# Antibody variants against a YcfA family protein

The target is a YcfA family protein from Bacteroidota: MNLSPKNLIKILEQHGFIFKRSKGSHHLYFNPITNKTVIVPVHGGKDMKKGTFLAVLKQAGIDKTILD

The starting antibody Fv is: VH: EVQLVQSGAEVKKPGESLKISCKGSGYISANSFLGWVRQMPGKGLEWMGIIFLGLGAARYSPSFQGQVTISADKSISTAYLQWSSLKASDTAMYYCARLEVDTDLGEYFEYWGQGTLVTVSS VL: QSVLTQPPSVSGAPGQRVTISCTGSSSNIGAGVGVHWYQQLPGTAPKLLIYGNDERQSGVPDRFSGSKSGTSASLAITGLQSEDEADYYCQSEDKKLNVLVFGGGTKLTVL

Here is the predicted structure of the unmutated complex.
């Protein structure tokens, strides 16, 4: 399973999320269809913990089965 | 160069179904958002909804929720606006437009199709 | 009533300056949401003029300008020309109603 922030951002963009701004290590993404906002923690390109990765998907309303 | 080409004018009777189209070219991709805007004869612009082409996911204005269906075929960069049963009050010009989402400036319609005139009369 | 209120009409002579107001509320323009302006020439589709309160779209003459203060926005047209005769719409987003919203439109007549 690819837990990189880059892969998470790709999944978000494929679901209609657009980069809005960053505040430090927190990159904010917004979806104009769902009006949802999510925060992607980016720490120098390091892989995310699985729980954090899945929590962002849940906040985005993206079913984790897309990873299967 | 972005181009949005809409299907031709329609003359329909109340109760008939209708599906009109908006085909994008140029910088229109699966990651693009298209919107639909109604203009009744002699009236202003009304936002109907927007769609993300990549997934066909749509967000509707409350005024149009349940009244129309917005859909997409991403393989041909096309959005659709559809009625299951037209009413005379659906007589209007219908525009599609590409939604731009800017981080600081908001959401606006940068490029517009030529419009599709729908006339519904008995 | 439209959520964004515009005067139904304005007029001016060639060479003059006119302004078109767009009055909203704390839930839209007053919430820091950008205001955008469209020109609709007779028989044509709308065309973006101004986005993000004051940014001109490519190809729009600098005699068109936008501004925003409080819960209101304004489109100014200087050096008025006969081809400016059109309908003008403001547009924004209402955060409380969760909608994209157009103003009611303003018909500009060039005398």
């Amino acid at each position: 399973m690819n837990l990189s922030p880059k892969n998470l951002i790709k999944i978000l963009e494929q679901h209609g999320f657009i980069f809005k701004r960053s505040k430090g290590s927190h990159h904010l993404y917004f979806n104009p269809i769902t009006n949802k906002t999510v925060i992607v923690p980016v720490h120098g390109g390091k892989d995310m913990k699985k729980g954090t990765f899945l929590a962002v998907l849940k906040q985005a309303g993206i079913d984790k089965t897309i990873l299967d | 160069e972005v181009q949005l080409v809409q299907s031709g004018a329609e003359v329909k009777k109340p109760g008939e179904s209708l599906k009109i189209s908006c085909k994008g070219s140029g910088y229109i991709s699966a990651n693009s958002f298209l919107g639909w805007v109604r203009q009744m004869p002699g009236k202003g612009l009304e936002w109907m909804g927007i769609i993300f082409l990549g997934l066909g996911a749509a967000r509707y204005s409350p005024s149009f929720q349940g009244q129309v269906t917005i859909s997409a075929d991403k393989s041909i960069s096309t959005a659709y606006l559809q009625w299951s049963s037209l009413k005379a009050s659906d007589t209007a010009m219908y525009y599609c437009a590409r939604l731009e989402v800017d981080t600081d400036l908001g959401e606006y319609f940068e490029y517009w199709g030529q419009g599709t005139l729908v006339t519904v009369s008995s | 009533q439209s959520v964004l209120t515009q005067p139904p009409s304005v007029s001016g002579a060639p060479g003059q300056r006119v302004t078109i107001s767009c009055t909203g509320s704390s839930s839209n323009i007053g919430a820091g949401v950008g205001v955008h302006w469209y020109q609709q020439l007779p028989g044509t589709a709308p065309k973006l003029l101004i986005y993000g309160n004051d940014e001109r779209q490519s190809g729009v003459p600098d005699r068109f300008s936008g501004s925003k203060s409080g819960t209101s926005a304004s489109l100014a047209i200087t050096g008025l020309q006969s081809e400016d005769e059109a309908d003008y719409y403001c547009q924004s987003e209402d955060k409380k109603l969760n909608v994209l919203v157009f103003g009611g439109g303003t018909k500009l007549t060039v005398l």

Every structure and effect described here is a prediction, and none rests on a measurement.

## 1. What does H:Thr103Ile do to the starting design?

H:Thr103, in CDR-H3, rests against target Lys20 (H: and L: mark the antibody's heavy and light chains, each numbered sequentially; target residues have no prefix). The variant is predicted to bind about as tightly as the start. Isoleucine reaches Arg21 and Leu28 as well as Lys20, and H:Asp104 gains a salt bridge with Arg21, apparently to no net benefit. The start remains the template, the best design so far, on which the next variant is built.

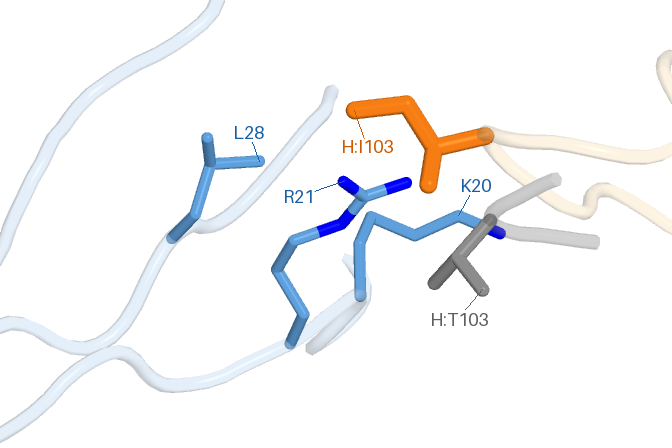
H:Thr103Ile near Lys20, Arg21 and Leu28, with the old binder laid onto the new pose, the old side chain gray, the new one orange and target residues blue. Each close-up shows one of several predicted models, with close polar atoms joined by dashes; the discussion ignores those that don't recur across predictions.

## 2. How does H:Phe33Met fare?

H:Phe33, in CDR-H1, packs against Gly16, Ile18, Pro32 and Ile33. With methionine, the modelled interaction gets weaker. The new side chain touches the same residues and the H:Asp104 salt bridge with Arg21 appears, but H:Val101 loses Pro32. A flexible chain probably covers this nonpolar patch less well than a flat ring.

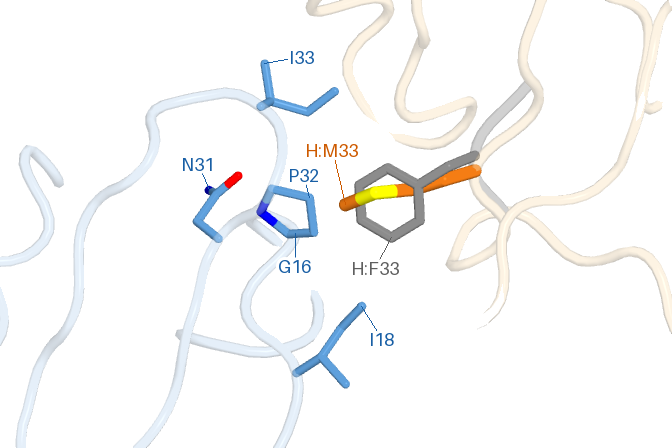
H:Phe33Met with target Gly16, Ile18, Asn31, Pro32 and Ile33.

## 3. What happens with H:Phe33Val?

This mutation swaps the ring on that patch for a short, branched side chain. The variant is far less likely to bind, by the model. No reliable pose emerges, perhaps because valine cannot span the patch.

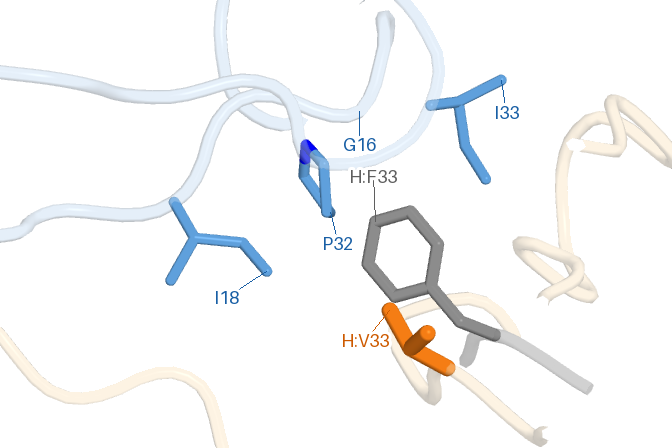
H:Phe33Val with target Gly16, Ile18, Pro32 and Ile33.

## 4. And with H:Phe33Leu?

Leucine offers the same patch more hydrophobic bulk than valine. It is expected to reduce affinity sharply relative to the template. The model cannot place the antibody with confidence, which suggests that hydrophobicity alone is not enough.

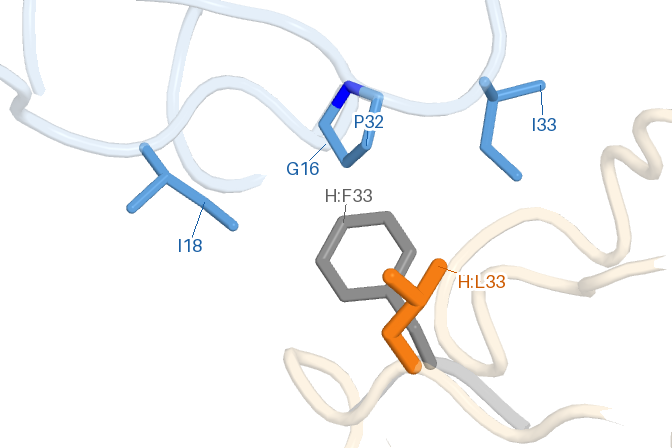
H:Phe33Leu with target Gly16, Ile18, Pro32 and Ile33.

## 5. What is the effect of H:Glu100Pro?

H:Glu100, in CDR-H3, has no stable contact with the target. The variant is predicted to bind more tightly and becomes the template. Proline only grazes Ile18, while H:Val101 loses its packing against Ile18 and Pro32, and H:Thr103 against Lys20. These contacts do not explain the gain. Proline restricts the backbone and may favor a useful loop shape, or removing the charge may help.

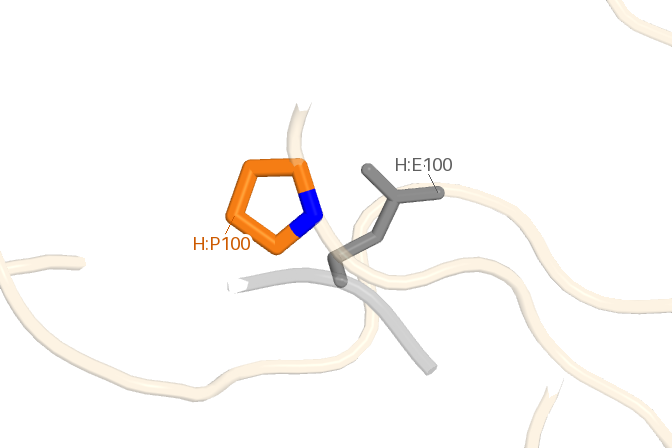
H:Glu100Pro, with no target residue close enough to be drawn.

## 6. How does the new template respond to H:Phe33Asn?

A small polar amide replaces the ring lying over Gly16, Ile18, Pro32 and Ile33. The result is a large predicted loss. No dependable complex is modelled, plausibly because asparagine supplies neither the area nor the nonpolar surface that the patch needs.

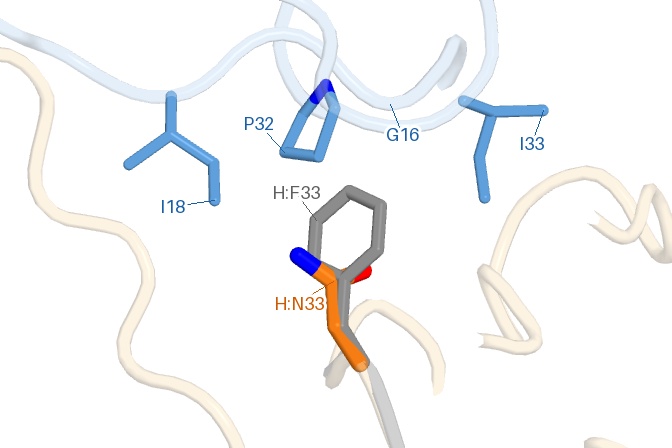
H:Phe33Asn laid onto the earlier design's pose, with target Gly16, Ile18, Pro32 and Ile33.

## 7. What does H:Phe33Val do alongside H:Pro100?

H:Phe33 covers the same patch in this template. With valine, the antibody is again much less likely to bind, by the model. Its pose is uncertain, so the proline does not seem to make up for the missing ring.

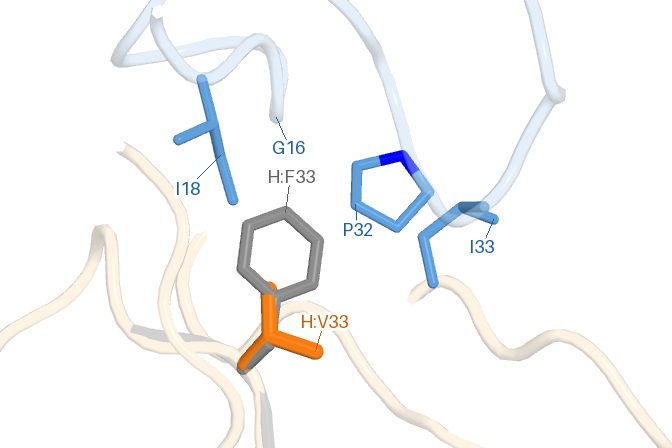
H:Phe33Val laid onto the earlier design's pose, with target Gly16, Ile18, Pro32 and Ile33.

## 8. What comes of H:Glu107Leu?

H:Glu107, in CDR-H3, only brushes Phe30 and Pro32. The mutation is expected to enhance affinity and joins H:Pro100 in the template. Leucine packs against Pro32. A hydrocarbon side chain probably suits this nonpolar spot better than a carboxylate, which is costly to withdraw from water.

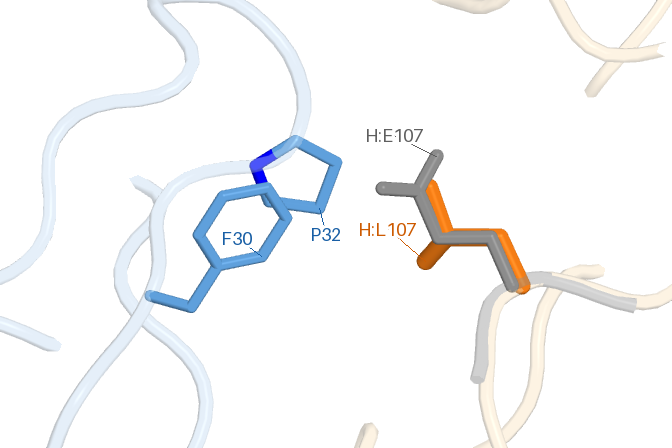
H:Glu107Leu with target Phe30 and Pro32.

## 9. What does the added hydroxyl of H:Phe52Tyr do?

H:Phe52, in CDR-H2, lies against Gln14, His15, Gly16 and Ile33. The variant is predicted to bind far more weakly. Yet tyrosine keeps those contacts and adds hydrogen bonds to the backbone of Glu13 and Gln14, while H:Asp104 pairs with Arg21. The contacts leave the loss unexplained, though burying the hydroxyl may cost more than its bonds return.

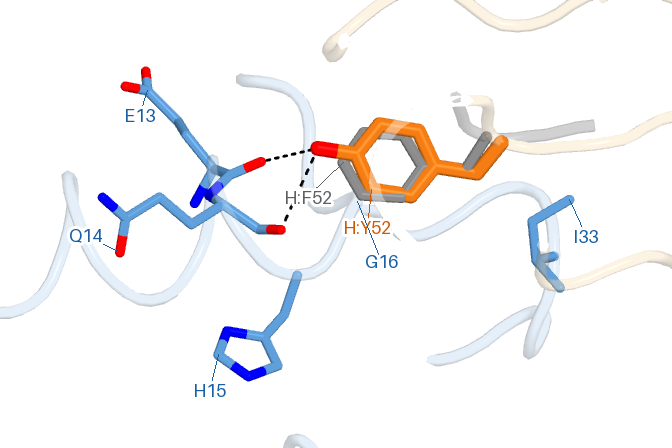
H:Phe52Tyr with target Glu13, Gln14, His15, Gly16 and Ile33.

## 10. How does H:Phe33Leu fare with both CDR-H3 mutations present?

The template's ring still spans Gly16, Ile18, Pro32 and Ile33. With leucine, the modelled interaction gets much weaker. Of those partners, leucine keeps only Pro32. H:Phe52 shifts from Gln14 and His15 to Ile18, which H:Thr103 loses, while H:Ala57 gains packing against Ile33 and H:Arg59 against Asn35. The ring thus appears to hold the surrounding interface in position.

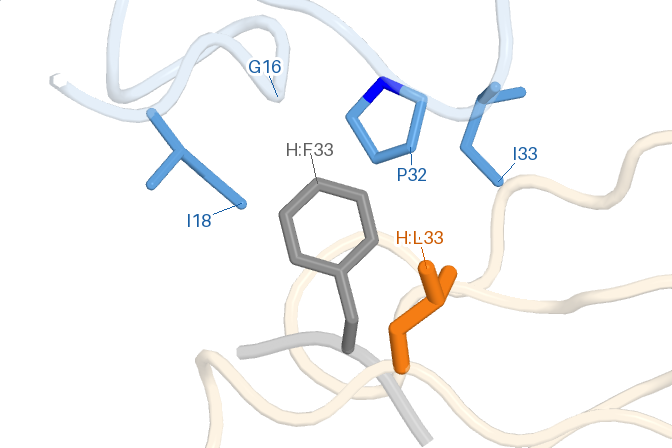
H:Phe33Leu with target Gly16, Ile18, Pro32 and Ile33.

## 11. What about H:Phe33Val on this template?

Valine now replaces the ring with H:Leu107 also resting on Pro32. The predicted loss is again large. The model finds no convincing pose, suggesting that extra packing nearby cannot stand in for phenylalanine.

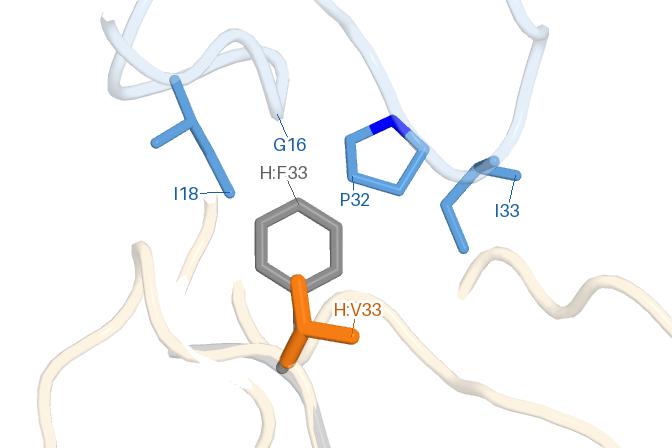
H:Phe33Val laid onto the earlier design's pose, with target Gly16, Ile18, Pro32 and Ile33.

## 12. What follows from H:Arg59Gln?

H:Arg59, in CDR-H2, hydrogen-bonds to Asn35 and the backbone of Pro32, and leans on Ile33. Glutamine is expected to reduce affinity. It keeps the Ile33 contact but loses the hydrogen bonds, probably because it lacks arginine's reach. Elsewhere, H:Phe52 loses Ile33 and H:Asp102 gains contact with Phe19.

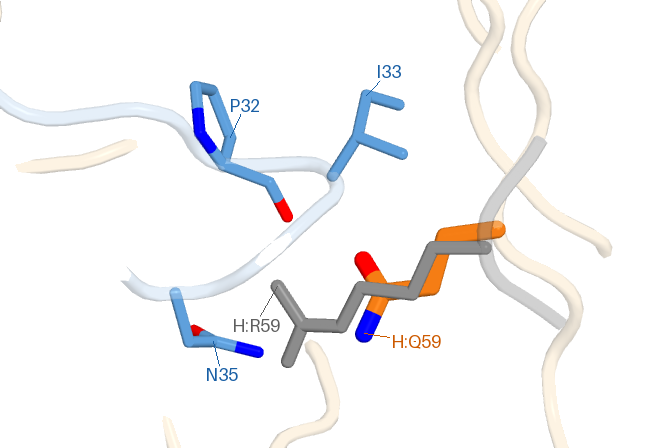
H:Arg59Gln with target Pro32, Ile33 and Asn35.

## 13. How does H:Phe52Leu compare with the template?

An aliphatic side chain replaces the ring that meets Gln14, His15, Gly16 and Ile33. The variant is predicted to bind much more weakly. Leucine only skims His15, Gly16 and Ile33. H:Thr103 loses its packing against Ile18 and its backbone hydrogen bond with Phe19, although H:Asp104 gains the Arg21 salt bridge. Leucine seems too small to fill this site.

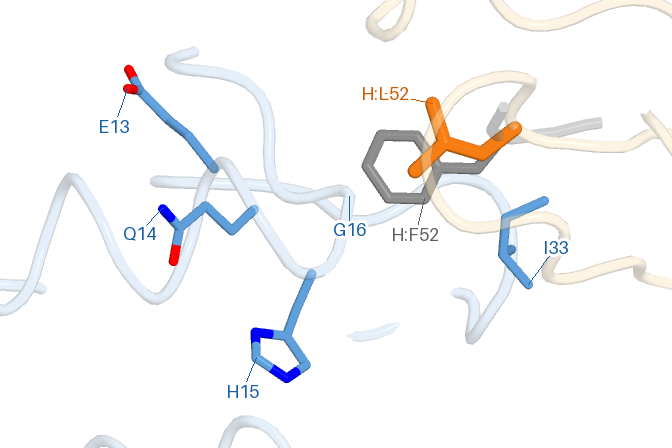
H:Phe52Leu with target Glu13, Gln14, His15, Gly16 and Ile33.

## 14. What does L:Asn98His do?

L:Asn98, in CDR-L3, hydrogen-bonds to Asn35. Predicted affinity is essentially unchanged, and the template stays as it is. Histidine makes no lasting contact with the target, so the lost bond probably contributes little.

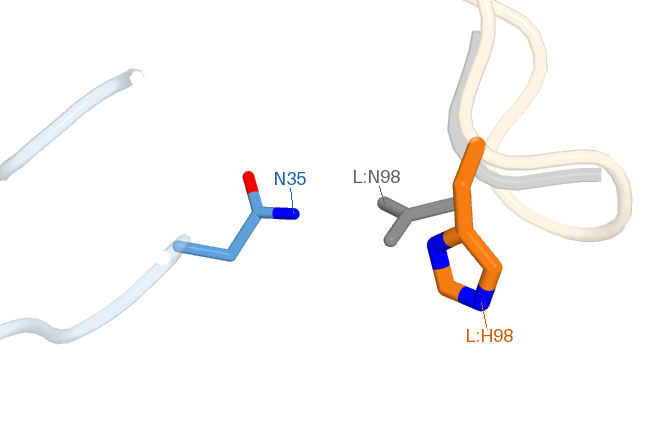
L:Asn98His with target Asn35.

## 15. What is the result of H:Phe33Ala?

Alanine leaves only a methyl group where the ring meets Gly16, Ile18, Pro32 and Ile33. By the model, this variant is far less likely to bind. No trustworthy pose is found, consistent with the ring acting as an anchor.

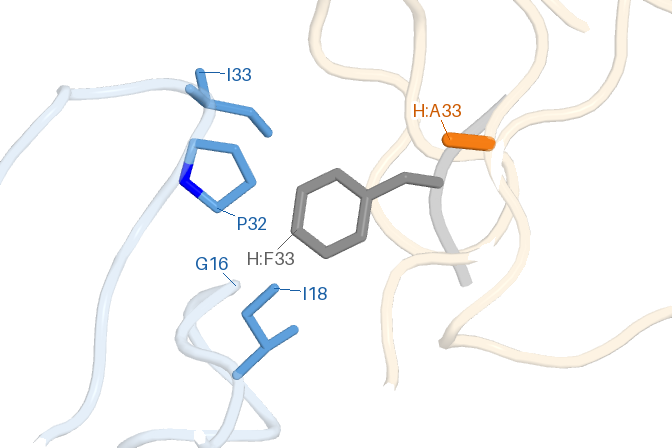
H:Phe33Ala with target Gly16, Ile18, Pro32 and Ile33.

## 16. And of H:Phe33Ile?

Isoleucine presents a larger, branched hydrocarbon to the same patch. It is expected to reduce affinity greatly. The antibody's placement is again uncertain, and a side chain branching close to the backbone probably cannot mimic a broad aromatic face.

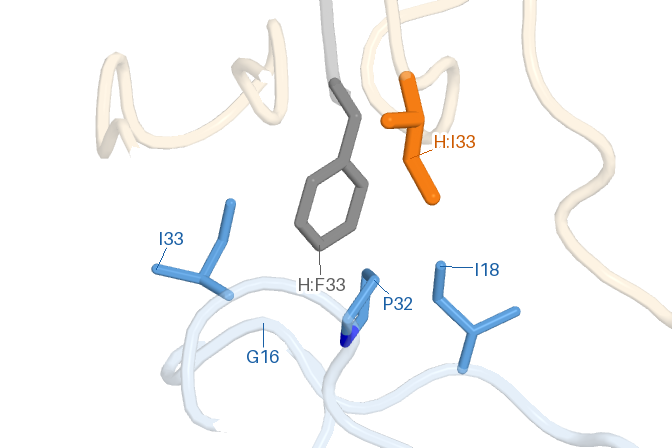
H:Phe33Ile with target Gly16, Ile18, Pro32 and Ile33.

## 17. What happens when H:Asp104Arg reverses a charge?

H:Asp104, in CDR-H3, makes only glancing contact with Phe19, Lys20 and Arg21. The modelled interaction gets stronger, and the mutation enters the template. Arginine lightly touches Phe19 and Lys20, and H:Asp102 now packs against Phe19. Charge pairing with the target does not explain the gain, since Lys20 and Arg21 are also positive. A small adjustment of the loop is one possibility.

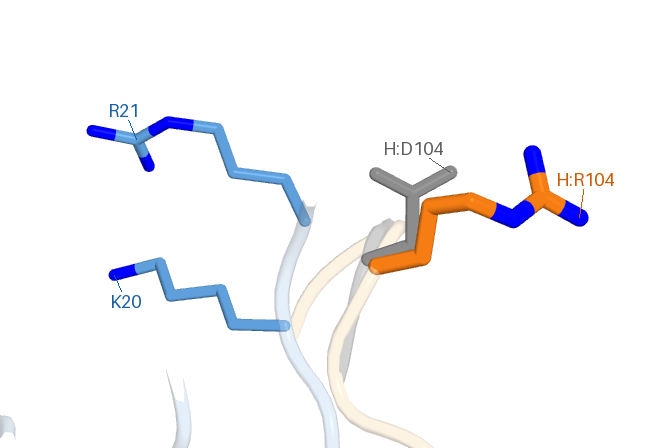
H:Asp104Arg with target Lys20 and Arg21.

## 18. What does H:Ile51Phe bring?

H:Ile51, in CDR-H2, has only marginal contact with Ile33. The mutation brings a large predicted loss. Phenylalanine touches Ile33 just as faintly, so the contacts offer no explanation. Its bulk may disturb the structure that supports H:Ile50 and H:Phe52.

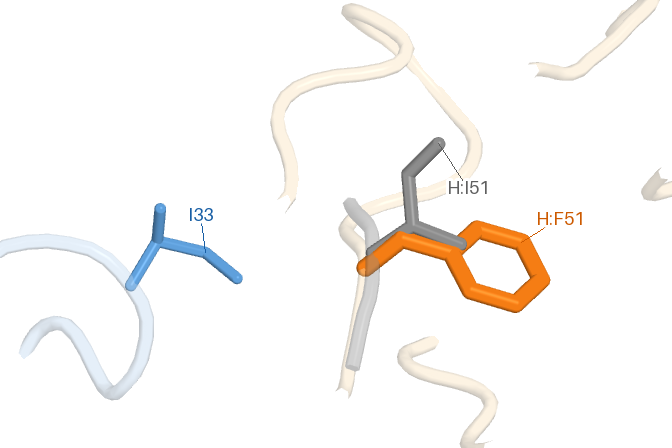
H:Ile51Phe with target Ile33.

## Which design ranks highest?

Variant 17, carrying H:Glu100Pro, H:Glu107Leu and H:Asp104Arg, is predicted to bind far more tightly than the start, and its interface is modelled with confidence.

Its sequence is: VH: EVQLVQSGAEVKKPGESLKISCKGSGYISANSFLGWVRQMPGKGLEWMGIIFLGLGAARYSPSFQGQVTISADKSISTAYLQWSSLKASDTAMYYCARLPVDTRLGLYFEYWGQGTLVTVSS VL: QSVLTQPPSVSGAPGQRVTISCTGSSSNIGAGVGVHWYQQLPGTAPKLLIYGNDERQSGVPDRFSGSKSGTSASLAITGLQSEDEADYYCQSEDKKLNVLVFGGGTKLTVL

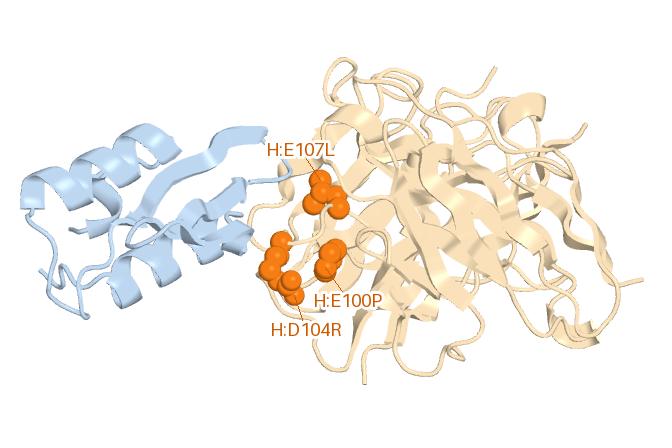
The whole final complex, with the target pale blue, the binder pale orange and side chains that differ from the start as orange spheres.

## What does this target want from a binder?

The predictions favor phenylalanine anchors: H:Phe33 over Gly16, Ile18, Pro32 and Ile33, and H:Phe52 against Gln14, His15, Gly16 and Ile33. Beside them, the long hydrogen-bond donor H:Arg59 reaches Asn35 and the Pro32 backbone. H:Ile50 on Pro32 and Ile33, H:Leu55 on His15 and H:Asn31 on Glu13 add packing, though no variant tests them.

In CDR-H3, the model prefers rigid H:Pro100, nonpolar H:Leu107 and basic H:Arg104 to the acidic residues they replace. In the final loop, H:Thr103 packs against Ile18 and Phe30 and hydrogen-bonds to the backbone of Phe19, a residue that H:Asp102 also touches.

The predictions argue against non-aromatic replacements for either anchor, a hydroxyl on H:Phe52, glutamine in place of H:Arg59 and a bulky ring in place of H:Ile51. Added contacts alone are a poor guide: the salt bridge from H:Asp104 to Arg21 appears repeatedly without a predicted gain.